# Nanobody substitutions against a peptidase M23 domain

A loop glycine marks this site, lending its backbone to hydrogen bonds with both CDR1 and CDR3 of the starting nanobody. The target is a peptidase M23 domain-containing protein from Spirochaetota, possibly a single domain of it. All complexes here are computer models, and the binding outcomes drawn from them are predictions rather than measurements.

Target: MGGEPASTPAALLWPHPGKREALSGRITGALIYGQAGDRVLSVSTGLVVWVGPYRGFSRVVLIESENGYTYVYGGNEETLVAVGDRVRKGTQIGLLGRNAHQGIPQLYFLVYRDGVPVDPSQAPRS

Starting nanobody: DVQLVESGGGLVQPGGSLRLSCAASESLSEDDMLAWYRQGPGEQRELVAVIIGEDFRFYADSVKGRFTISRDNAKNMVYLLMSNLRPEDTAVYYCNRFGARPWGQGTQVTVSS

Modelled complex:
């Protein structure tokens, strides 16, 4: 059997394919750059446990997986899911907005397990 | 293990204000995801507010504009400032890391005339 065996990792799904930076300062997470109106995808199967405004003009979706991870997707201009919806990995959950102060379309992606931050690149994509 | 203990509940008139406190037994990580929940009589426990770090704050629609979650990491405290209270806010209020167990005993808030 040729080529790389099954231990070669597949490319990780991110909520948006744009350039990523680590969030600076004291918050563990990723900042992802895109264009207004771009699709925002759930990286996991899970239950939508929160949808709501953030700072009055941007919306956040929280999705909880069965294995105890919570995925936070901030920067949506519109959200396409509601609390109680179950989503699959790859489901579109929102549309990227322009965050007010700089006008730059930015997506915040944070992951927690039991309230403790997890590096988003190490979080499950199941 | 960090223990989180709620206090500050009581009886208050409609339209009144109350500040709930949540004391941690050890240092909280600066970017922990912390939450207030409540459970009214005969109801399921519901999320009221969430804070991540000092800047990311989220609220249930039913309390938005009336409640404020905050934290003081130097004192290992989380707070819920409740204003313009309504009888529907009557509940036992619980503080914890989001999604974590076990629950504390909570603190009772009763809003009645």
């Amino acid at each position: 059997m040729g080529g790389e065996p099954a231990s070669t990792p597949a490319a990780l799904l991110w909520p948006h394919p744009g350039k990523r930076e680590a969030l600076s300062g004291r918050i563990t997470g990723a900042l992802i750059y895109g264009q207004a109106g771009d699709r925002v995808l759930s990286v996991s199967t899970g239950l939508v446990v929160w949808v709501g405004p953030y700072r009055g003009f941007s919306r956040v979706v929280l999705i909880e997986s069965e294995n105890g991870y919570t995925y936070v997707y901030g920067g949506n201009e519109e959200t396409l899911v509601a609390v109680g919806d179950r989503v699959r990995k790859g489901t579109q959950i929102g549309l990227l907005g322009r965050n007010a102060h700089q006008g730059i379309p930015q997506l915040y992606f944070l992951v927690y397990r039991d309230g403790v931050p997890v590096d988003p690149s190490q979080a499950p994509r199941s | 293990d960090v223990q989180l203990v709620e206090s500050g509940g009581g009886l208050v008139q409609p339209g009144g204000s109350l500040r709930l406190s949540c004391a941690a037994s050890e240092s909280l990580s600066e970017d922990d995801m912390l939450a207030w929940y409540r459970q009214g009589p005969g109801e399921q426990r519901e999320l009221v507010a969430v804070i991540i770090g000092e800047d990311f704050r989220f609220y249930a629609d039913s309390v938005k504009g009336r409640f404020t979650i905050s934290r003081d990491n130097a004192k290992n405290m989380v707070y819920l400032l409740m204003s313009n209270l309504r009888p529907e806010d009557t509940a036992v209020y619980y503080c914890n890391r989001f999604g974590a167990r076990p629950w504390g005993q909570g603190t009772q808030v009763t809003v009645s005339s």

Numbering is sequential along each chain, with no antibody scheme applied. Target residues are labelled as such, and all others belong to the nanobody. Each design modifies the working design, the best one up to that point.

## D31Y and F98R

D31 in CDR1 packs on target I27 and P117 and hydrogen-bonds to target T28. F98 in CDR3 lies against target V49, L62 and T70. Predicted affinity after D31Y and F98R stands below that of the starting nanobody, which remains the working design.

Y31 reaches target R26 but gives up target T28 and P117. R98 trades its packing for a salt bridge to target E64, while E30 loses its own to target R26. The new charge pair probably fails to repay these losses, though neither substitution can be blamed alone.

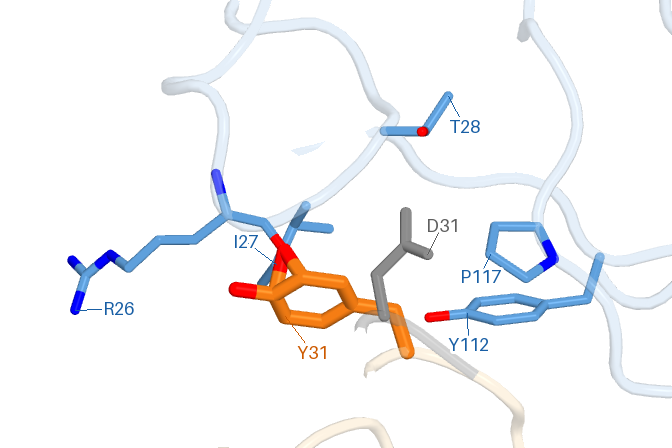
D31Y, with the old side chain gray, the new one orange, and target R26, I27, T28, Y112 and P117 blue. The close-ups each come from a single predicted structure, whose polar contacts are dashed; the description keeps to bonds found in a majority of the models.

## D32Y and G53A

D32 in CDR1 only grazes target Y112 and the G115–P117 loop, and G53 in CDR2 hardly reaches target I27. The modelled interaction between the target and the D32Y/G53A variant benefits, and this becomes the working design.

Y32 packs on target V116 and P117, and A53 on target I27. The backbones of D55 and F56 gain hydrogen bonds to target Y54, although D31 loses several contacts. Both substitutions put nonpolar surface against nonpolar residues, so either may be responsible.

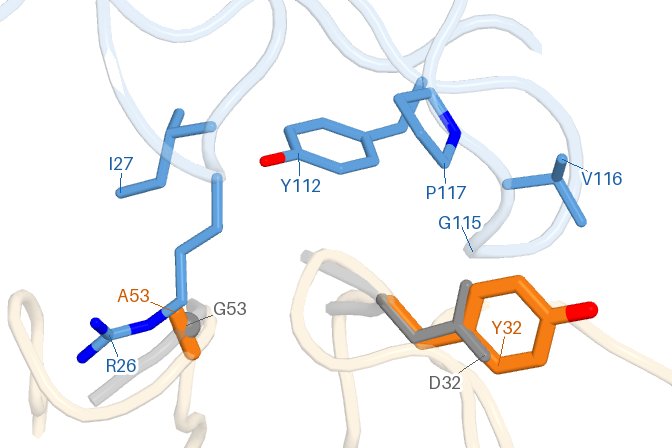
D32Y and G53A near target I27, Y112, V116 and P117.

## F98L

F98 now packs on target T70, and its backbone pairs with target G115. What F98L does to predicted binding is weaken it, so phenylalanine stays.

Leucine keeps both contacts. The losses lie elsewhere: E30 leaves target R26, Y32 leaves target P117, and M33 leaves target L62. A small shift of CDR1 may be the cost.

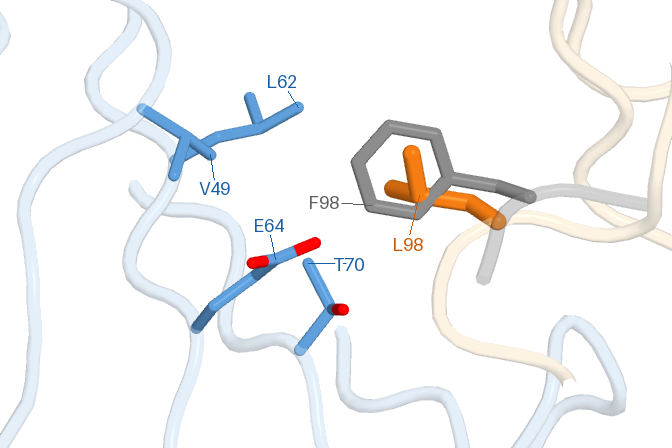
F98L among target V49, L62, E64 and T70.

## Y32W and F56M

Y32 covers target V116 and P117, while F56 in CDR2 packs on target Y54 and L110. With Y32W and F56M, computed binding persists about unchanged, and neither is kept.

W32 holds only target V116, and M56 only target Y54. Large hydrophobic replacements seem tolerable here, although a gain at one position could mask a loss at the other.

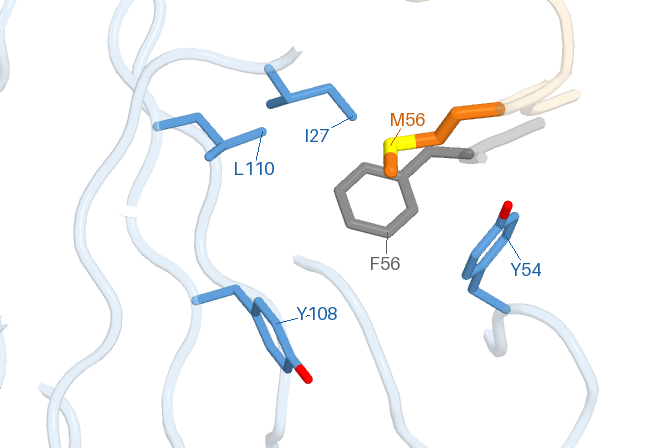
F56M near target I27, Y54, Y108 and L110.

## D31T

D31 is by now left packing on target P117. Predicted affinity after D31T stands above that of the working design, and threonine is carried forward.

T31 keeps target P117 and adds packing on target R26, even as Y32 slips off the proline. A neutral, branched side chain plausibly suits the proline ring and the arginine's aliphatic stem better than a carboxylate does.

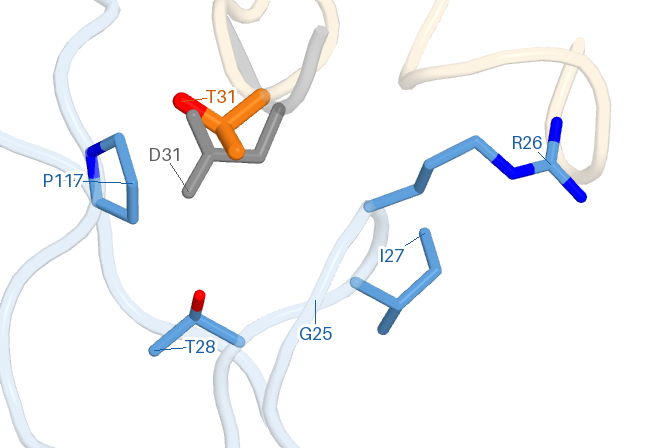
D31T beside target R26, I27, T28 and P117.

## F98L on the T31 background

F98 still meets target T70 and the backbone of target G115. The modelled interaction between the target and this F98L variant suffers, and the working design is retained.

L98 again preserves both contacts, and M33 again loses target L62. New contacts from F56 to target Y54 and F57 apparently do not compensate. The penalty for leucine thus holds on both backgrounds.

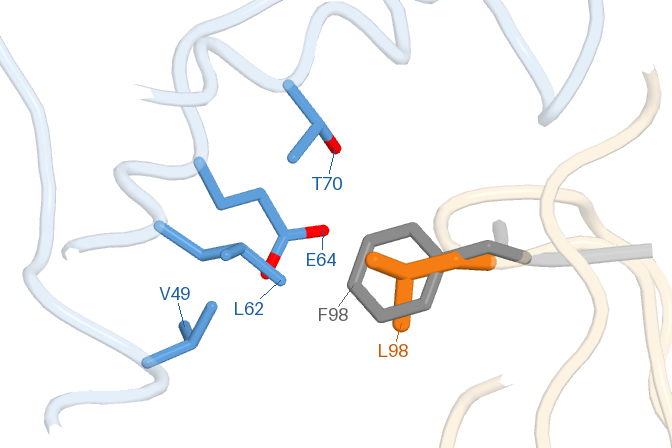
F98L on the T31 background, with target V49, L62, E64 and T70.

## T31A and Y32R

T31 rests on target R26 and P117, and Y32 on target V116. What T31A and Y32R do to predicted binding is weaken it sharply, and both are discarded.

The model gives no reliable placement of the nanobody, so new contacts cannot be read. Shortening one side chain while charging its neighbour may strip CDR1 of its nonpolar hold.

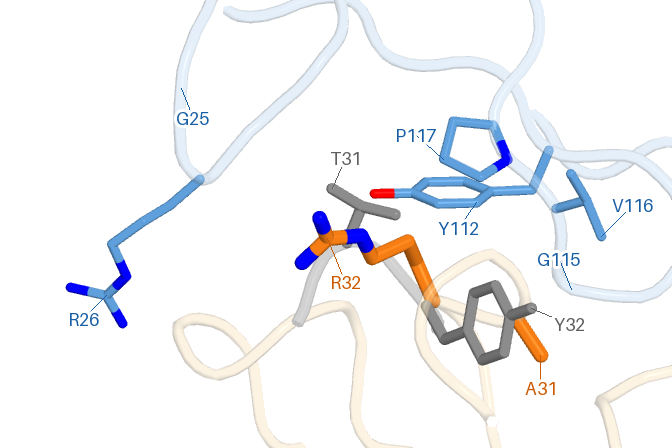
T31A and Y32R with target R26, Y112, V116 and P117.

## F98S

The ring of F98 sits against target T70. With F98S, computed binding remains about the same, and the working design keeps F98.

S98 hydrogen-bonds to target T70 and retains the backbone pairing with target G115. In CDR2, F56 gains target F57, and the R57 backbone bonds to target Y54. The polar contact may stand in for lost packing. Since serine is tolerated and leucine is not, size alone cannot explain this position.

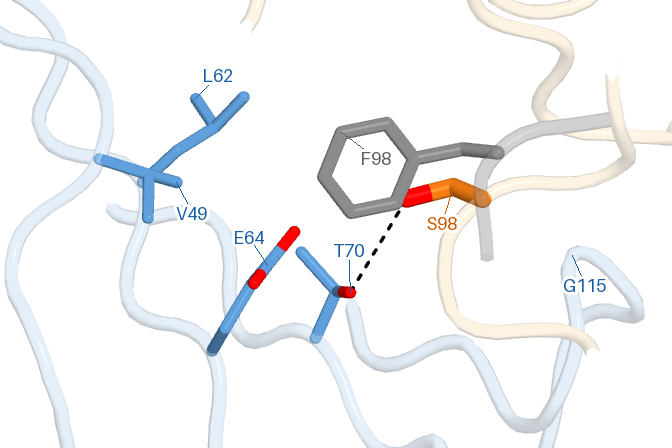
F98S near target V49, L62, E64, T70 and G115.

## I52T and F58W

In CDR2, I52 packs on target Y112, and F58 on target W50 and V60. Predicted affinity after I52T and F58W stands far below that of the working design, so neither is adopted.

The complex is too uncertain for contacts to be assigned. Threonine may be too polar beside the target's tyrosine ring, or tryptophan too bulky against its strands; the pair does not separate these possibilities.

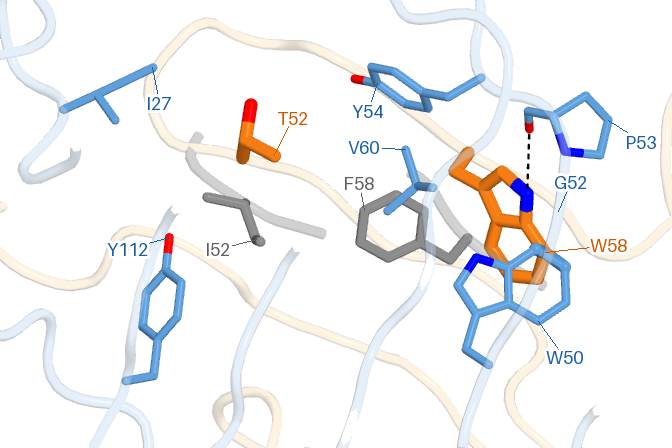
I52T and F58W with target I27, W50, Y54, V60 and Y112.

## T31S

T31 contacts target R26 and P117. The modelled interaction between the target and the T31S variant suffers, so threonine stays.

S31 keeps the proline but loses the arginine. Serine has threonine's hydroxyl without its methyl, which suggests that the methyl's packing is the useful feature.

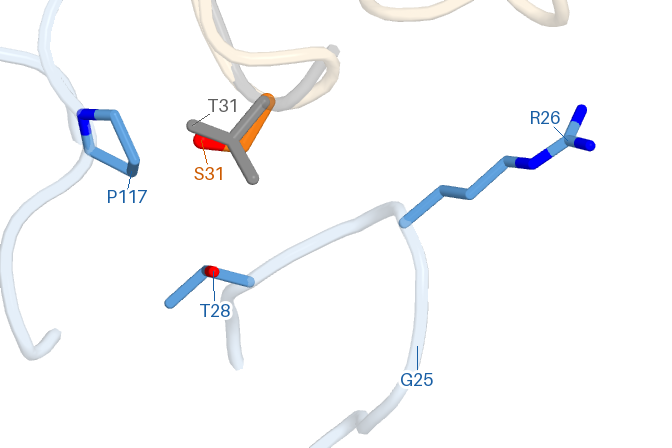
T31S near target R26, T28 and P117.

## E30W and A100R

E30 in CDR1 only brushes target R26, as A100 in CDR3 does target D114. What E30W and A100R do to predicted binding is leave it much as it is, and they are not carried forward.

W30 packs on target R26, but R100 stays at the fringe of target D114 without forming a salt bridge. R97 gains target G115, and M33 loses target T70. Both substituted positions may be too peripheral for added bulk to help.

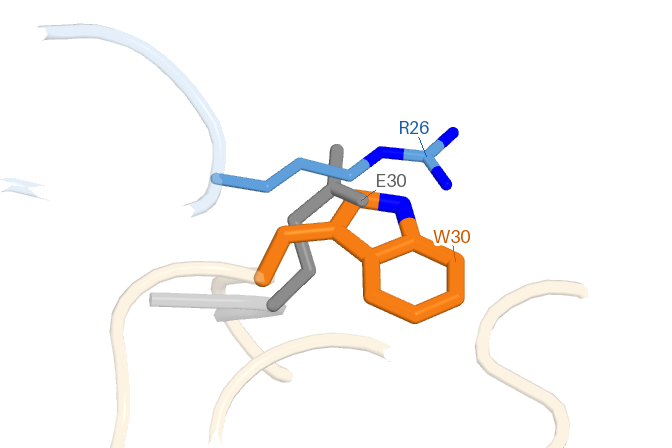
E30W beside target R26.

## Y32F and F56S

Y32 lies on target V116, and F56 on target Y54 and Y108. With Y32F and F56S, computed binding deteriorates greatly, and the pair is dropped.

F32 still packs on the valine, whereas S56 scarcely reaches target Y54. E30 regains its salt bridge to target R26. Lost hydrophobic bulk at 56 is the likelier cause, consistent with the milder result for methionine, but the missing hydroxyl at 32 may contribute.

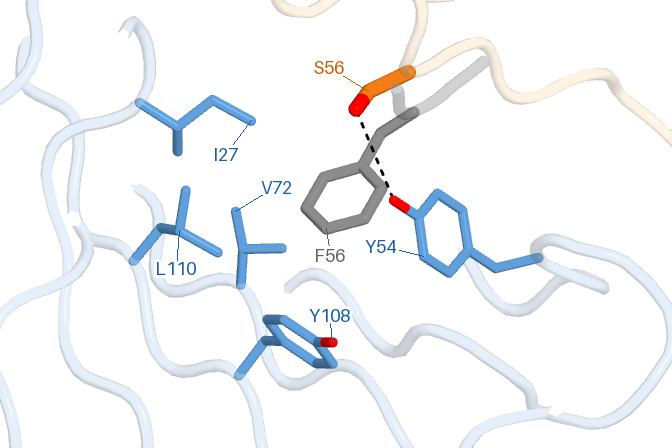
F56S near target I27, Y54, Y108 and L110.

## R97I

R97 in CDR3 hydrogen-bonds to the backbone of target D114 and packs on target V116. Predicted affinity after R97I stands far below that of the working design, which keeps arginine.

I97 packs only on target G115. Its side chain cannot donate a hydrogen bond, which probably matters more than the contacts gained between E30 and target R26 and between K64 and target P53.

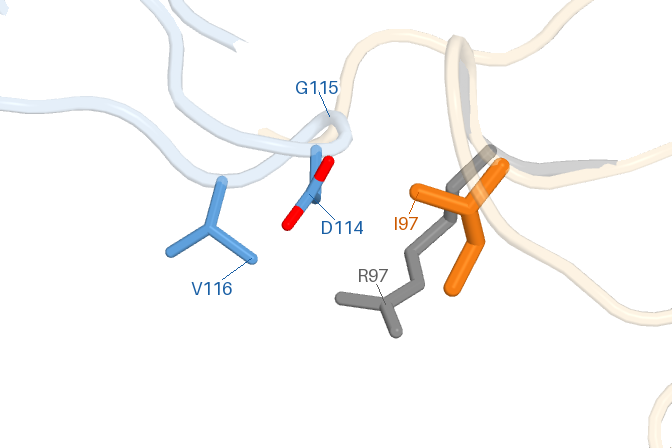
R97I against target D114, G115 and V116.

## R97H

The starting point is again R97, bonded to the target D114 backbone and resting on target V116. The modelled interaction between the target and the R97H variant suffers, though less than with isoleucine, and arginine stays.

H97 packs on target D114 without the hydrogen bond. CDR1 also rearranges, with Y32 leaving target V116 for target Y112, G115 and P117. Both replacements suggest that this loop favors arginine's long reach and donor groups.

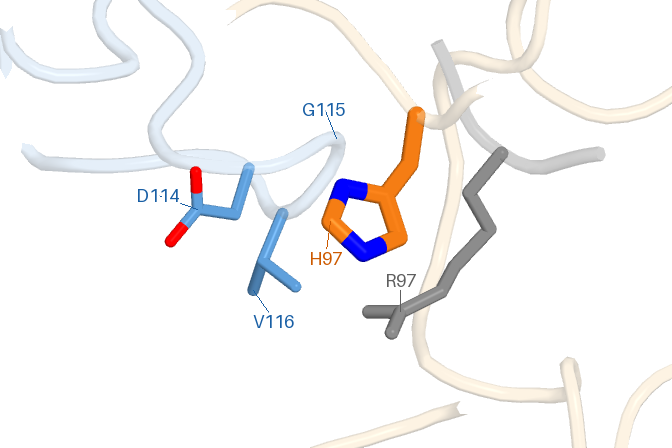
R97H against target D114, G115 and V116.

## A100P

A100 sits at the edge of target D114. What A100P does to predicted binding is weaken it, so alanine is retained.

P100 instead skims target N67 and G68. Meanwhile T31 loses target P117, Y32 moves from target V116 to G115 and P117, and M33 loses target L62. Proline's rigid backbone may reshape CDR3 and shift the whole nanobody.

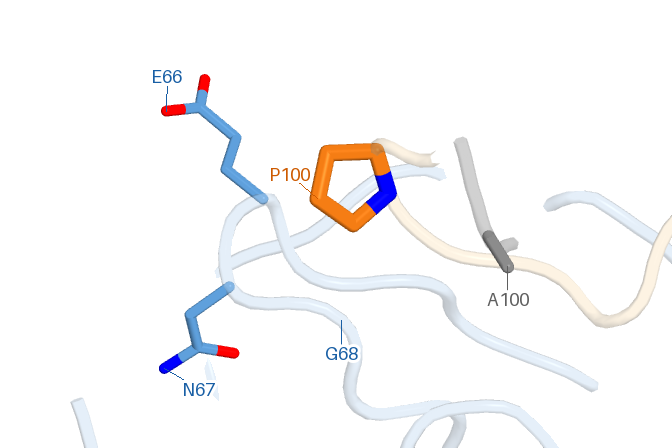
A100P near target E66, N67 and G68, with the old binder laid onto the new pose.

## Y32T

Y32 packs on target V116. With Y32T, computed binding deteriorates sharply, and the working design stands.

T32 makes only glancing contact with target G115, and T31 loses target P117. This lone substitution suggests that position 32 needs a large side chain to reach the valine and support its neighbour.

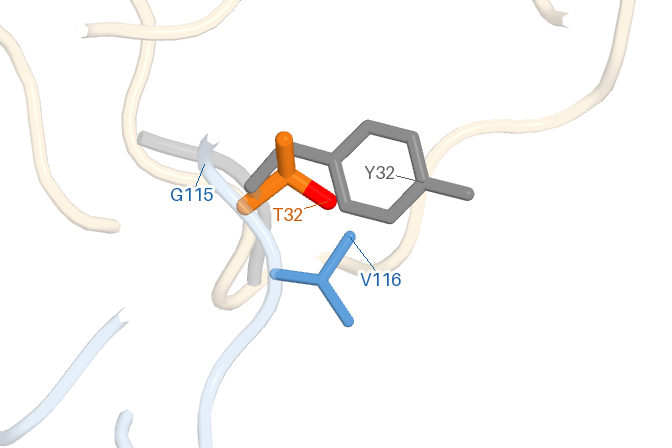
Y32T near target G115 and V116.

## Y32W and M33A

Y32 rests on target V116. M33, also in CDR1, packs on target L62, T70, Y112 and G115, and pairs with the glycine's backbone. Predicted affinity after Y32W and M33A stands far above that of the working design, and both are kept.

W32 holds target V116, while A33 retains target Y112 and the backbone pairing. The framework now engages further: Y37 packs on and hydrogen-bonds to target E64, and L47 packs on target V49. Removing methionine's bulk may let the nanobody settle closer. Y32W brought no net gain alongside F56M, which hints at a role for M33A, but neither is tested alone.

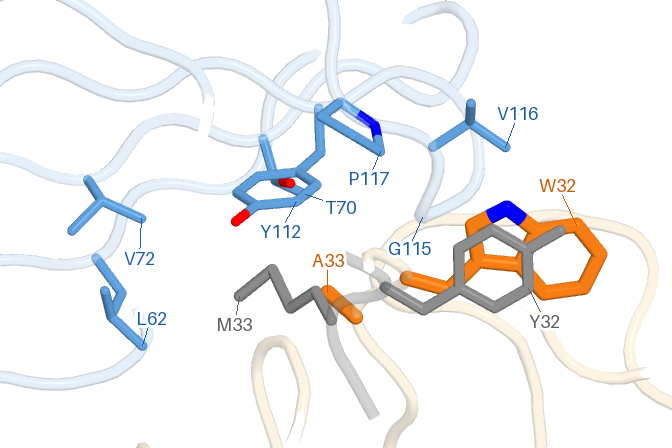
Y32W and M33A with target L62, T70, Y112, G115, V116 and P117.

## What the target favors

The Y32W/M33A design is the best overall. It differs from the start by D31T, D32W, M33A and G53A, has a confidently modelled interface, and is predicted to bind far better.

Final nanobody: DVQLVESGGGLVQPGGSLRLSCAASESLSETWALAWYRQGPGEQRELVAVIIAEDFRFYADSVKGRFTISRDNAKNMVYLLMSNLRPEDTAVYYCNRFGARPWGQGTQVTVSS

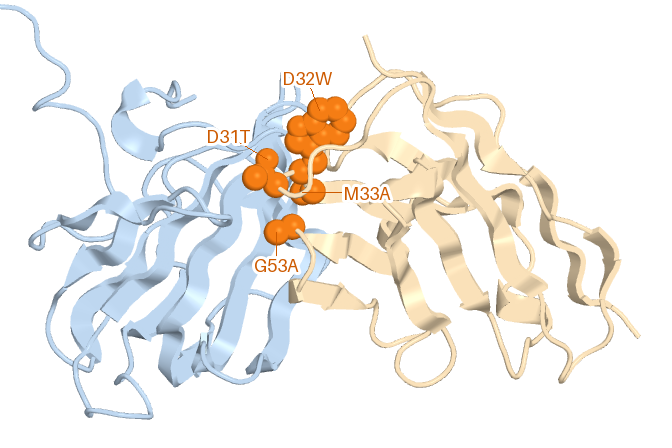
The final complex, with the target pale blue, the nanobody pale orange, and side chains that differ from the start as orange spheres.

The predictions favor a nanobody that grips the target's D114–P117 loop. The backbones at 33 and 98 pair with target G115, and R97 bonds to the target D114 backbone. Threonine at 31 lies on target P117, and a large aromatic at 32 on target V116. A small residue at 33 works well beside W32.

The neighbouring strands favor hydrophobic partners: I52 on target Y112, a bulky residue at 56 on target Y54, and F58 on target W50, Y54, V60 and L62. Framework Y37 and L47 extend the interface to target E64 and V49. Position 98, by target T70, accepts phenylalanine or serine.

The models disfavor serine at 31, threonine at 32, isoleucine or histidine at 97, leucine at 98 and proline at 100. They also argue against the pairs D31Y/F98R, T31A/Y32R, I52T/F58W and Y32F/F56S, without showing which member of each is at fault.